Side-chain edits in a nanobody against a Veillonella DUF1492 protein

How does a binder cover a helical surface where a tryptophan and aliphatic side chains lie beside an aspartate and several glutamines? Burying the nonpolar groups is favorable, but the polar ones need new partners when they lose their water. This site on a DUF1492 domain-containing protein from Veillonella poses that problem to a nanobody (VHH).

Target sequence: MTAKEYLYKVLDANLELKSKEDELETYRQNCYSISAIDYSKDRVTGGVSTDTSDKIAKLLNLIQDVDQQWAKLIQLRAEANRLINNVAESNLRVLLIQRYVLGKPWQEVANFMFISEDHARGYLNGKAIQQFSKINTD

Starting nanobody: QLQLVESGGGLVQAGGSLRLSCTASGSADYMGWFRQGPGKEREFVAYINVDLDKAYYADSVKGRFTISRDNAKNTLYLQMNSLKSEDTAVYYCAAANGSPMDFDVWGKGTRVTVSS

Predicted starting complex, target first:
Amino acid sequence: MTAKEYLYKVLDANLELKSKEDELETYRQNCYSISAIDYSKDRVTGGVSTDTSDKIAKLLNLIQDVDQQWAKLIQLRAEANRLINNVAESNLRVLLIQRYVLGKPWQEVANFMFISEDHARGYLNGKAIQQFSKINTD
Amino acid sequence: QLQLVESGGGLVQAGGSLRLSCTASGSADYMGWFRQGPGKEREFVAYINVDLDKAYYADSVKGRFTISRDNAKNTLYLQMNSLKSEDTAVYYCAAANGSPMDFDVWGKGTRVTVSS
């Protein structure tokens, strides 16, 4: 696995977590809306529908999926931080952590480092990946 | 302020078992175990989602370690079976709210030594 492939694996794990969190939040809003409607109707007729029970079960499964992705990400971040710590130049370590470990978009990385987005994404990122590869693949 | 106190550490032979306890002064969304071996950085072992009573494990301990909780006693457990020399570490109880990425409350740790 190349250094670039490794760093993108860590970045992608952050994006996957975000995607699972968004799926859970969207589904929570659906469950809230449906529960409000069902409560109104069931007050007149009584009982809880099987549709409501199925939605609660799916909600719990989505929470578990998010928790599982967090367990994966904790381990990936710890390994990546250890490897990034071998890079001598602090500016390069900061870029690698902000972009790949924390999964920040380039605008946020650039703002954090007080540089242009083009410089962060281009020259500095290229140098950072090169140094990371050099020090960790001997 | 939430406080965590670990106990149950000690010396055990490889292949043996040990049970760690962590008494908490209150509740948290997530509780877990981390460990730090000699000359190593602290690493994740396991955590539990308290509300769901659902556990998640590091790959290195899956099938050997079991995390559990006694709600009535506010106590977290780590049952460690089939112990290996690489399990030698100081074990820390930890708690987090909101996200298991943000464990910010820590115990003082309990030492586990696995002899060959």
């Amino acid at each position: 696995m190349t250094a670039k492939e490794y760093l993108y694996k860590v970045l992608d794990a952050n994006l996957e977590l975000k995607s699972k969190e968004d799926e859970l939040e969207t589904y929570r809003q659906n469950c809230y809306s449906i529960s409000a409607i069902d409560y109104s109707k069931d007050r007149v007729t009584g009982g809880v529908s099987t549709d409501t029970s199925d939605k609660i079960a799916k909600l719990l499964n989505l929470i578990q999926d998010v928790d599982q992705q967090w367990a994966k990400l904790i381990q990936l971040r710890a390994e990546a931080n250890r490897l990034i710590n071998n890079v001598a130049e602090s500016n390069l370590r900061v870029l690698l952590i902000q972009r790949y470990v924390l999964g920040k978009p380039w605008q946020e990385v650039a703002n954090f480092m007080f540089i242009s987005e083009d410089h962060a994404r281009g020259y500095l990122n290229g140098k950072a990946i090169q140094q990371f590869s050099k020090i960790n693949t001997d | 302020q939430l406080q965590l106190v670990e106990s149950g550490g000690g010396l055990v032979q490889a292949g043996g078992s040990l049970r760690l306890s962590c008494t908490a002064s209150g509740s948290a969304d997530y509780m877990g175990w981390f460990r730090q071996g000699p000359g190593k950085e602290r690493e994740f072992v396991a955590y539990i989602n308290v509300d769901l009573d659902k556990a998640y494990y590091a790959d290195s301990v899956k099938g050997r370690f079991t995390i559990s909780r006694d709600n009535a006693k506010n106590t977290l457990y780590l049952q460690m079976n089939s112990l290996k020399s690489e399990d030698t570490a100081v074990y820390y109880c930890a708690a987090a709210n909101g996200s298991p990425m943000d464990f910010d409350v820590w115990g003082k740790g309990t030492r586990v030594t696995v002899s060959s």

Nothing here is measured: all structures and effects on binding are a model's predictions. Numbering runs sequentially along each chain and follows no antibody scheme. Each candidate is compared with the parent sequence, the best design up to that point.

1. What happens with Tyr56→Lys in the binder? Prediction: The edit is expected to impair binding severely. Tyr56 lies against the target's Asp67 and Gln68, and with lysine the model finds no reliable placement for the binder. A positive charge near an aspartate looks attractive, but a flexible chain probably cannot replace the ring's flat packing surface.

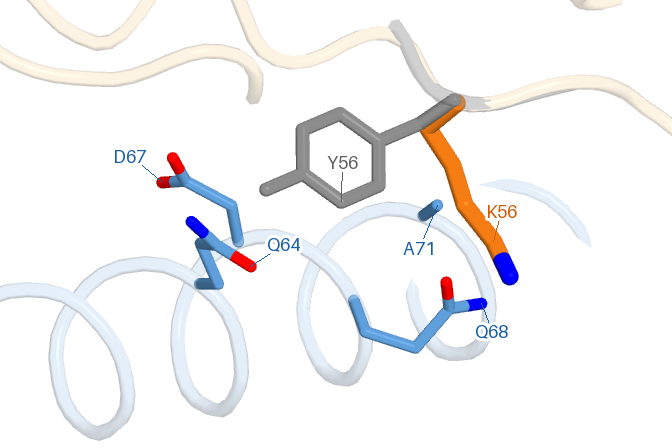
Binder edit Tyr56→Lys, with the old side chain gray, the new one orange, and target residues Gln64, Asp67, Gln68 and Ala71 blue. Dashes in these pictures mark polar contacts in a single prediction; the text counts only contacts that most of the models share.

2. How does the binder fare with Ser99→Phe? Prediction: This candidate underperforms in silico. Ser99 rests against the target's Trp70, whereas the phenylalanine variant has no well-defined bound arrangement. Aromatic rings can stack, but there may be too little room for one here.

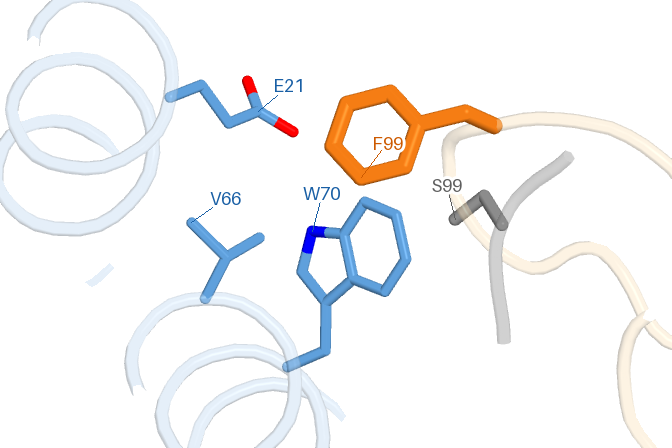
Binder edit Ser99→Phe, with target residues Glu21, Val66 and Trp70.

3. What does Met101→Phe do to the binder? Prediction: By the model, it becomes far less likely to bind. Met101 touches the target's Trp70, Leu73, Ile74 and Arg77, and the complex becomes uncertain after the edit. Both side chains are hydrophobic, so shape is the likelier difficulty: methionine can bend where a rigid ring cannot.

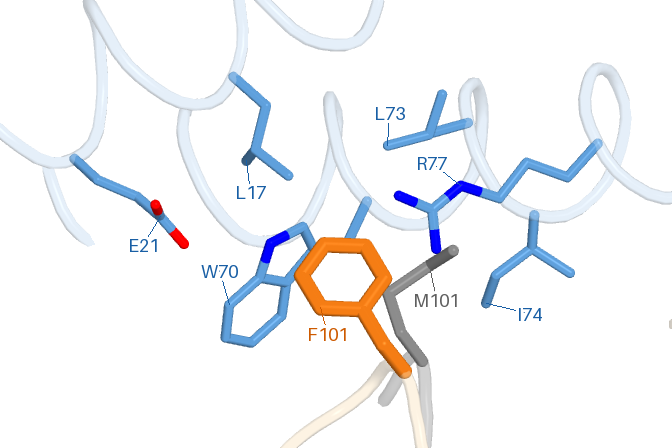
Binder edit Met101→Phe, with target residues including Trp70, Leu73, Ile74 and Arg77.

4. What does Met101→Pro do at the same position? Prediction: It is predicted to improve binding greatly. Proline gives up methionine's contacts with the target's Leu73, Ile74 and Arg77, but stays against Trp70 and gains a backbone hydrogen bond to it. Proline's ring restricts the backbone, which may hold a carbonyl ready for the tryptophan's NH. This candidate becomes the parent sequence.

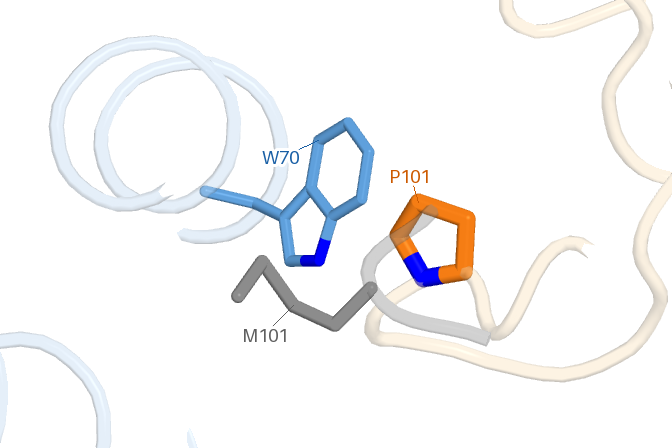
Binder edit Met101→Pro, with target residue Trp70.

5. How does the binder respond to Tyr30→His? Prediction: It underperforms by a wide margin in silico. Tyr30 both leans on the target's Asp67 and hydrogen-bonds to it, while the histidine variant cannot be placed with confidence. Histidine can donate a hydrogen bond too, but perhaps falls short of the carboxylate.

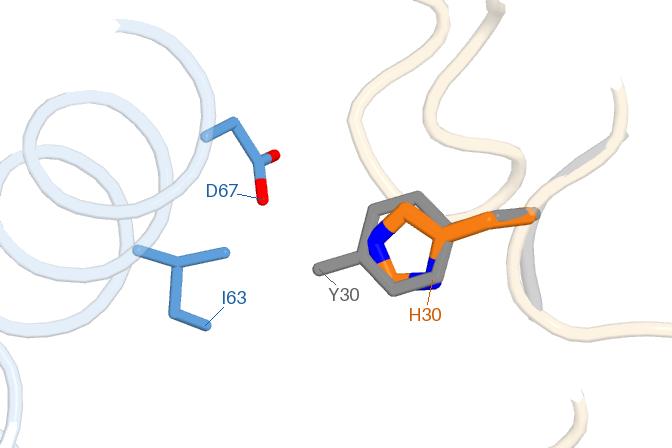
Binder edit Tyr30→His, with target residues Ile63 and Asp67.

6. What follows from Asn97→Arg in the binder? Prediction: The model rates this candidate less likely to bind. Neither residue makes a lasting contact with the target, so the contacts do not explain the loss.

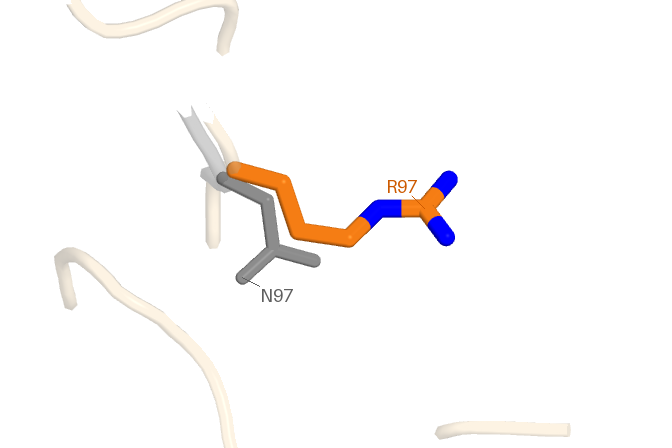
Binder edit Asn97→Arg, with no target residue near enough to be drawn.

7. What is the effect of Tyr47→Arg in the binder? Prediction: Binding is predicted to be strongly impaired. In the parent sequence, Tyr47 hydrogen-bonds to the backbone of the target's Asp67 and nestles against Asp67, Trp70 and Ala71. No dependable complex emerges with arginine, whose charge probably suits this partly nonpolar patch poorly.

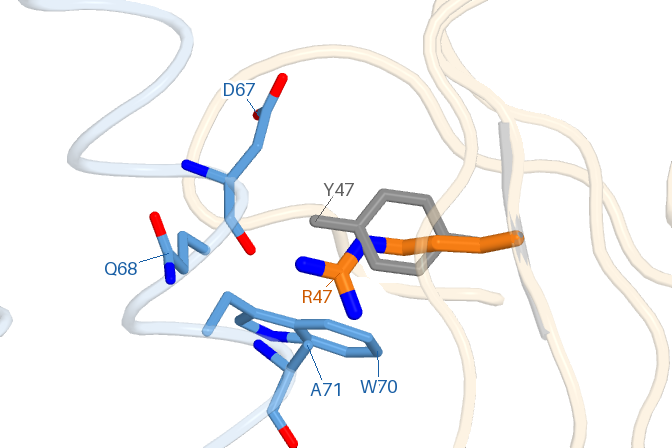
Binder edit Tyr47→Arg, with target residues Asp67, Gln68, Trp70 and Ala71.

8. How does the binder fare with Tyr56→Leu? Prediction: In silico, it greatly underperforms the parent sequence. Tyrosine's packing against the target's Asp67 and Gln68 gives way to an unresolved interface. Leucine is uncharged, which suggests that lysine's earlier result involves more than charge, since both remove the ring.

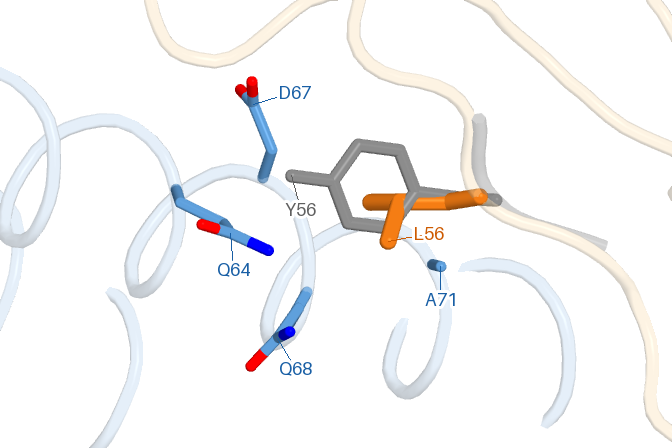
Binder edit Tyr56→Leu, with target residues Gln64, Asp67, Gln68 and Ala71.

9. What happens with Pro101→Val in the binder? Prediction: The edit sharply impairs modelled binding. Proline offers the target's Trp70 both packing and a backbone hydrogen bond, and with valine the binder's position is in doubt. The two are similar in size, so proline's backbone constraint may be what counts.

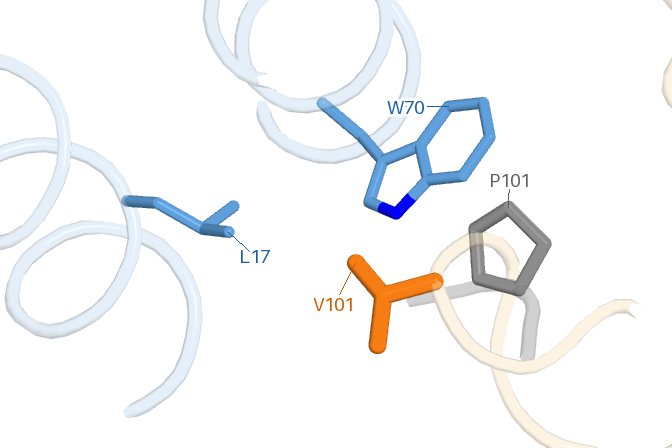
Binder edit Pro101→Val, with target residues Leu17 and Trp70.

10. What about Pro101→Tyr? Prediction: This candidate is much less likely to bind, by the model. Proline's fit against the target's Trp70 is replaced by no convincing arrangement. Together with the phenylalanine result, this suggests that a nearby tryptophan is not reason enough to add an aromatic ring.

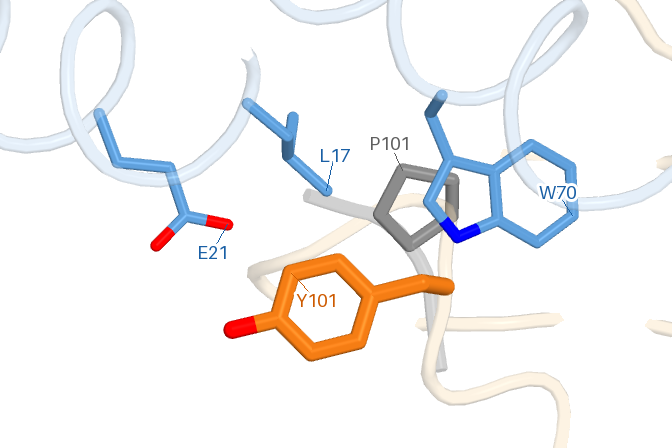
Binder edit Pro101→Tyr, with target residues Leu17, Glu21 and Trp70.

11. How does the binder respond to Tyr56→His? Prediction: It underperforms heavily in silico. Histidine keeps a flat ring where tyrosine meets the target's Asp67 and Gln68, yet the model cannot settle on a complex. The smaller, more polar ring may cover too little of the helix.

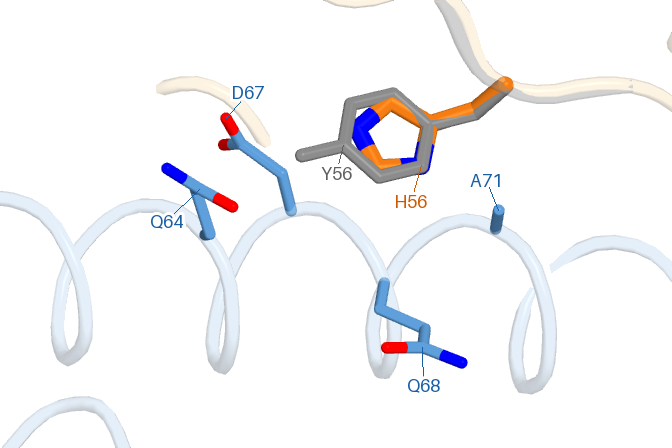
Binder edit Tyr56→His, with target residues Gln64, Asp67, Gln68 and Ala71.

12. What does a larger ring do, with Tyr56→Trp? Prediction: This edit is expected to impair binding greatly. The variant has no trustworthy placement to compare with tyrosine's contacts at the target's Asp67 and Gln68. Since smaller, larger and nonaromatic replacements all lose, the position seems to need something close to tyrosine's size and shape.

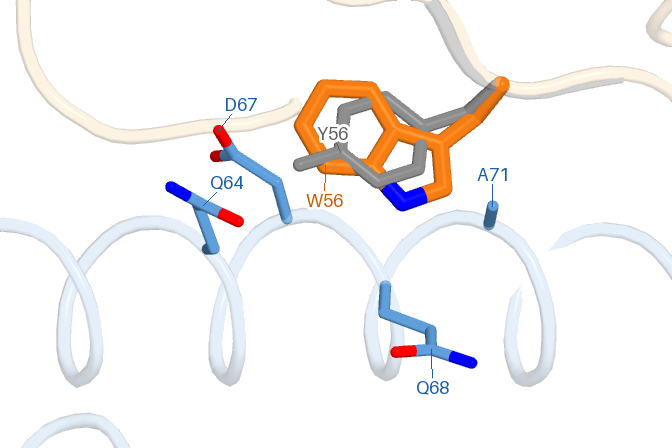
Binder edit Tyr56→Trp, with target residues Gln64, Asp67, Gln68 and Ala71.

13. What is the effect of Asn49→Asp in the binder? Prediction: Binding becomes far less likely, by the model. Asn49 hydrogen-bonds to the target's Asp67, and the edit leaves the complex poorly defined. Aspartate has nearly the same shape but lacks the amide's donor, so it probably trades that bond for repulsion between two carboxylates.

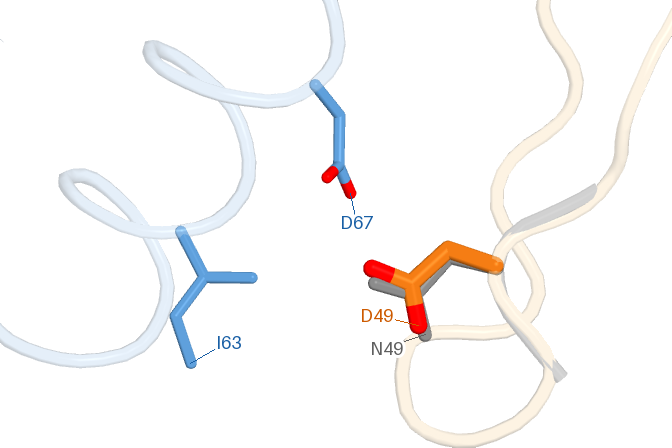
Binder edit Asn49→Asp, with target residues Ile63 and Asp67.

14. What follows from Tyr30→Asn in the binder? Prediction: The candidate underperforms badly in silico. Tyrosine's hydrogen bond and packing at the target's Asp67 have no reliable counterpart in the variant. Asparagine, like histidine, is a shorter donor, which suggests that reach matters as well as bonding ability.

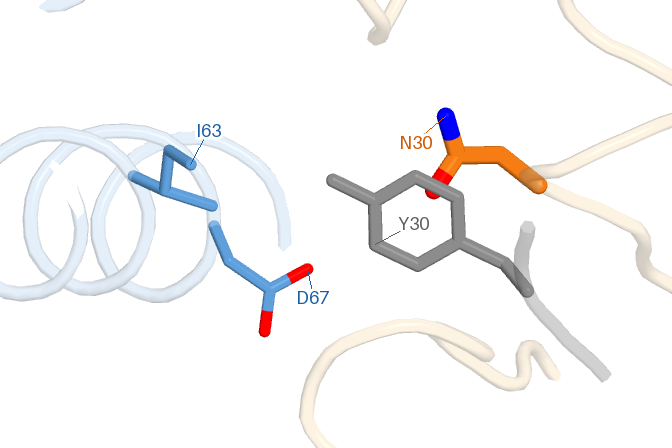
Binder edit Tyr30→Asn, with target residues Ile63 and Asp67.

15. How does the binder fare with Lys54→Val? Prediction: It outperforms the parent sequence in silico. Lysine only grazes the target's Gln64, and valine does the same, so the contacts leave the gain unexplained. Val54 is carried forward alongside Pro101.

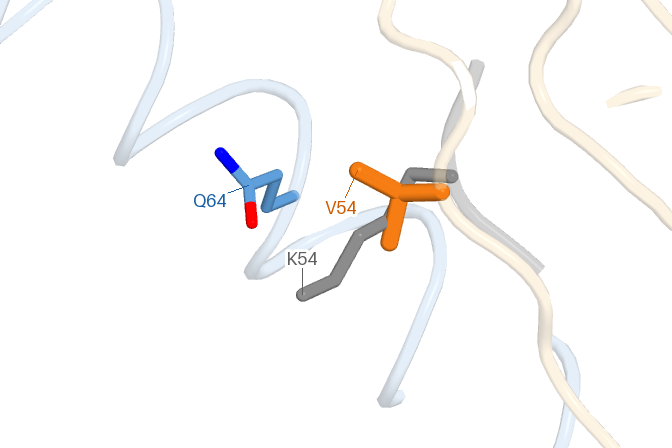
Binder edit Lys54→Val, with target residue Gln64.

16. What does Tyr56→Leu do now that the binder has Val54? Prediction: It is again predicted to impair binding severely. Tyr56 still lies against the target's Asp67 and Gln68, and leucine again leaves the binding geometry uncertain. The nearby valine apparently does not relax the need for tyrosine.

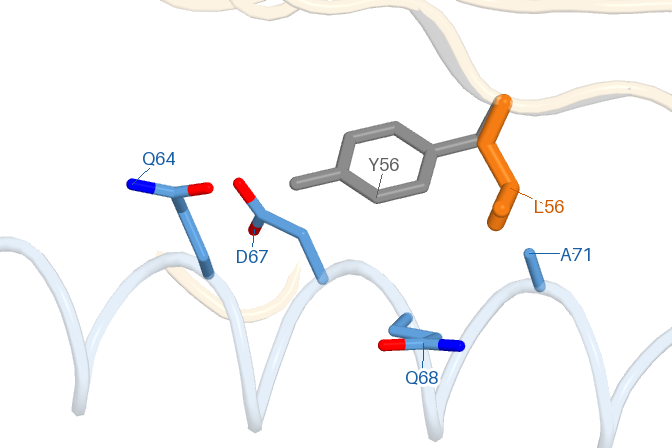
Binder edit Tyr56→Leu, shown with the target's Gln64, Asp67, Gln68 and Ala71.

The best design overall carries Met101→Pro and Lys54→Val. It far outperforms the start in silico, and its interface is modelled with confidence.

Final sequence: QLQLVESGGGLVQAGGSLRLSCTASGSADYMGWFRQGPGKEREFVAYINVDLDVAYYADSVKGRFTISRDNAKNTLYLQMNSLKSEDTAVYYCAAANGSPPDFDVWGKGTRVTVSS

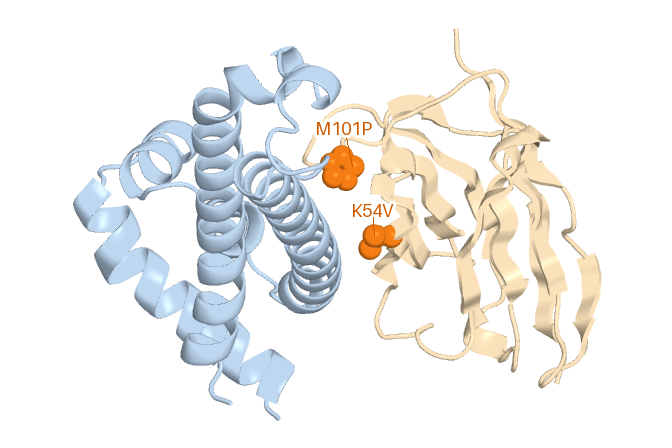
The whole final complex, with the target pale blue, the binder pale orange, and binder side chains Val54 and Pro101 as orange spheres.

What does this target want from a binder? The predictions favor an interface built around the target's Asp67 and Trp70. At Asp67, they favor well-placed neutral hydrogen-bond donors, namely the binder's Tyr30 and Asn49, with Tyr47 bonding to the backbone and Tyr56 lying alongside. At Trp70, they favor proline at binder position 101, flanked by Pro100 and Phe103. Valine is preferred to lysine at binder position 54, for reasons the contacts do not reveal.

Around this core, the binder's Leu52 meets the target's Leu60 and Ile63, and its Phe44 covers the target's Ala71, Ile74 and Gln75. The binder's Ala58 and the backbone of its Asp59 also engage Gln75. No candidate tests these outer contacts.

The predictions argue against replacing the binder's three interface tyrosines, placing a negative charge at position 49, adding aromatic bulk at 99 or 101, or putting arginine at 97. As proline's advantage over methionine suggests, they can favor a precise fit over touching more of the target.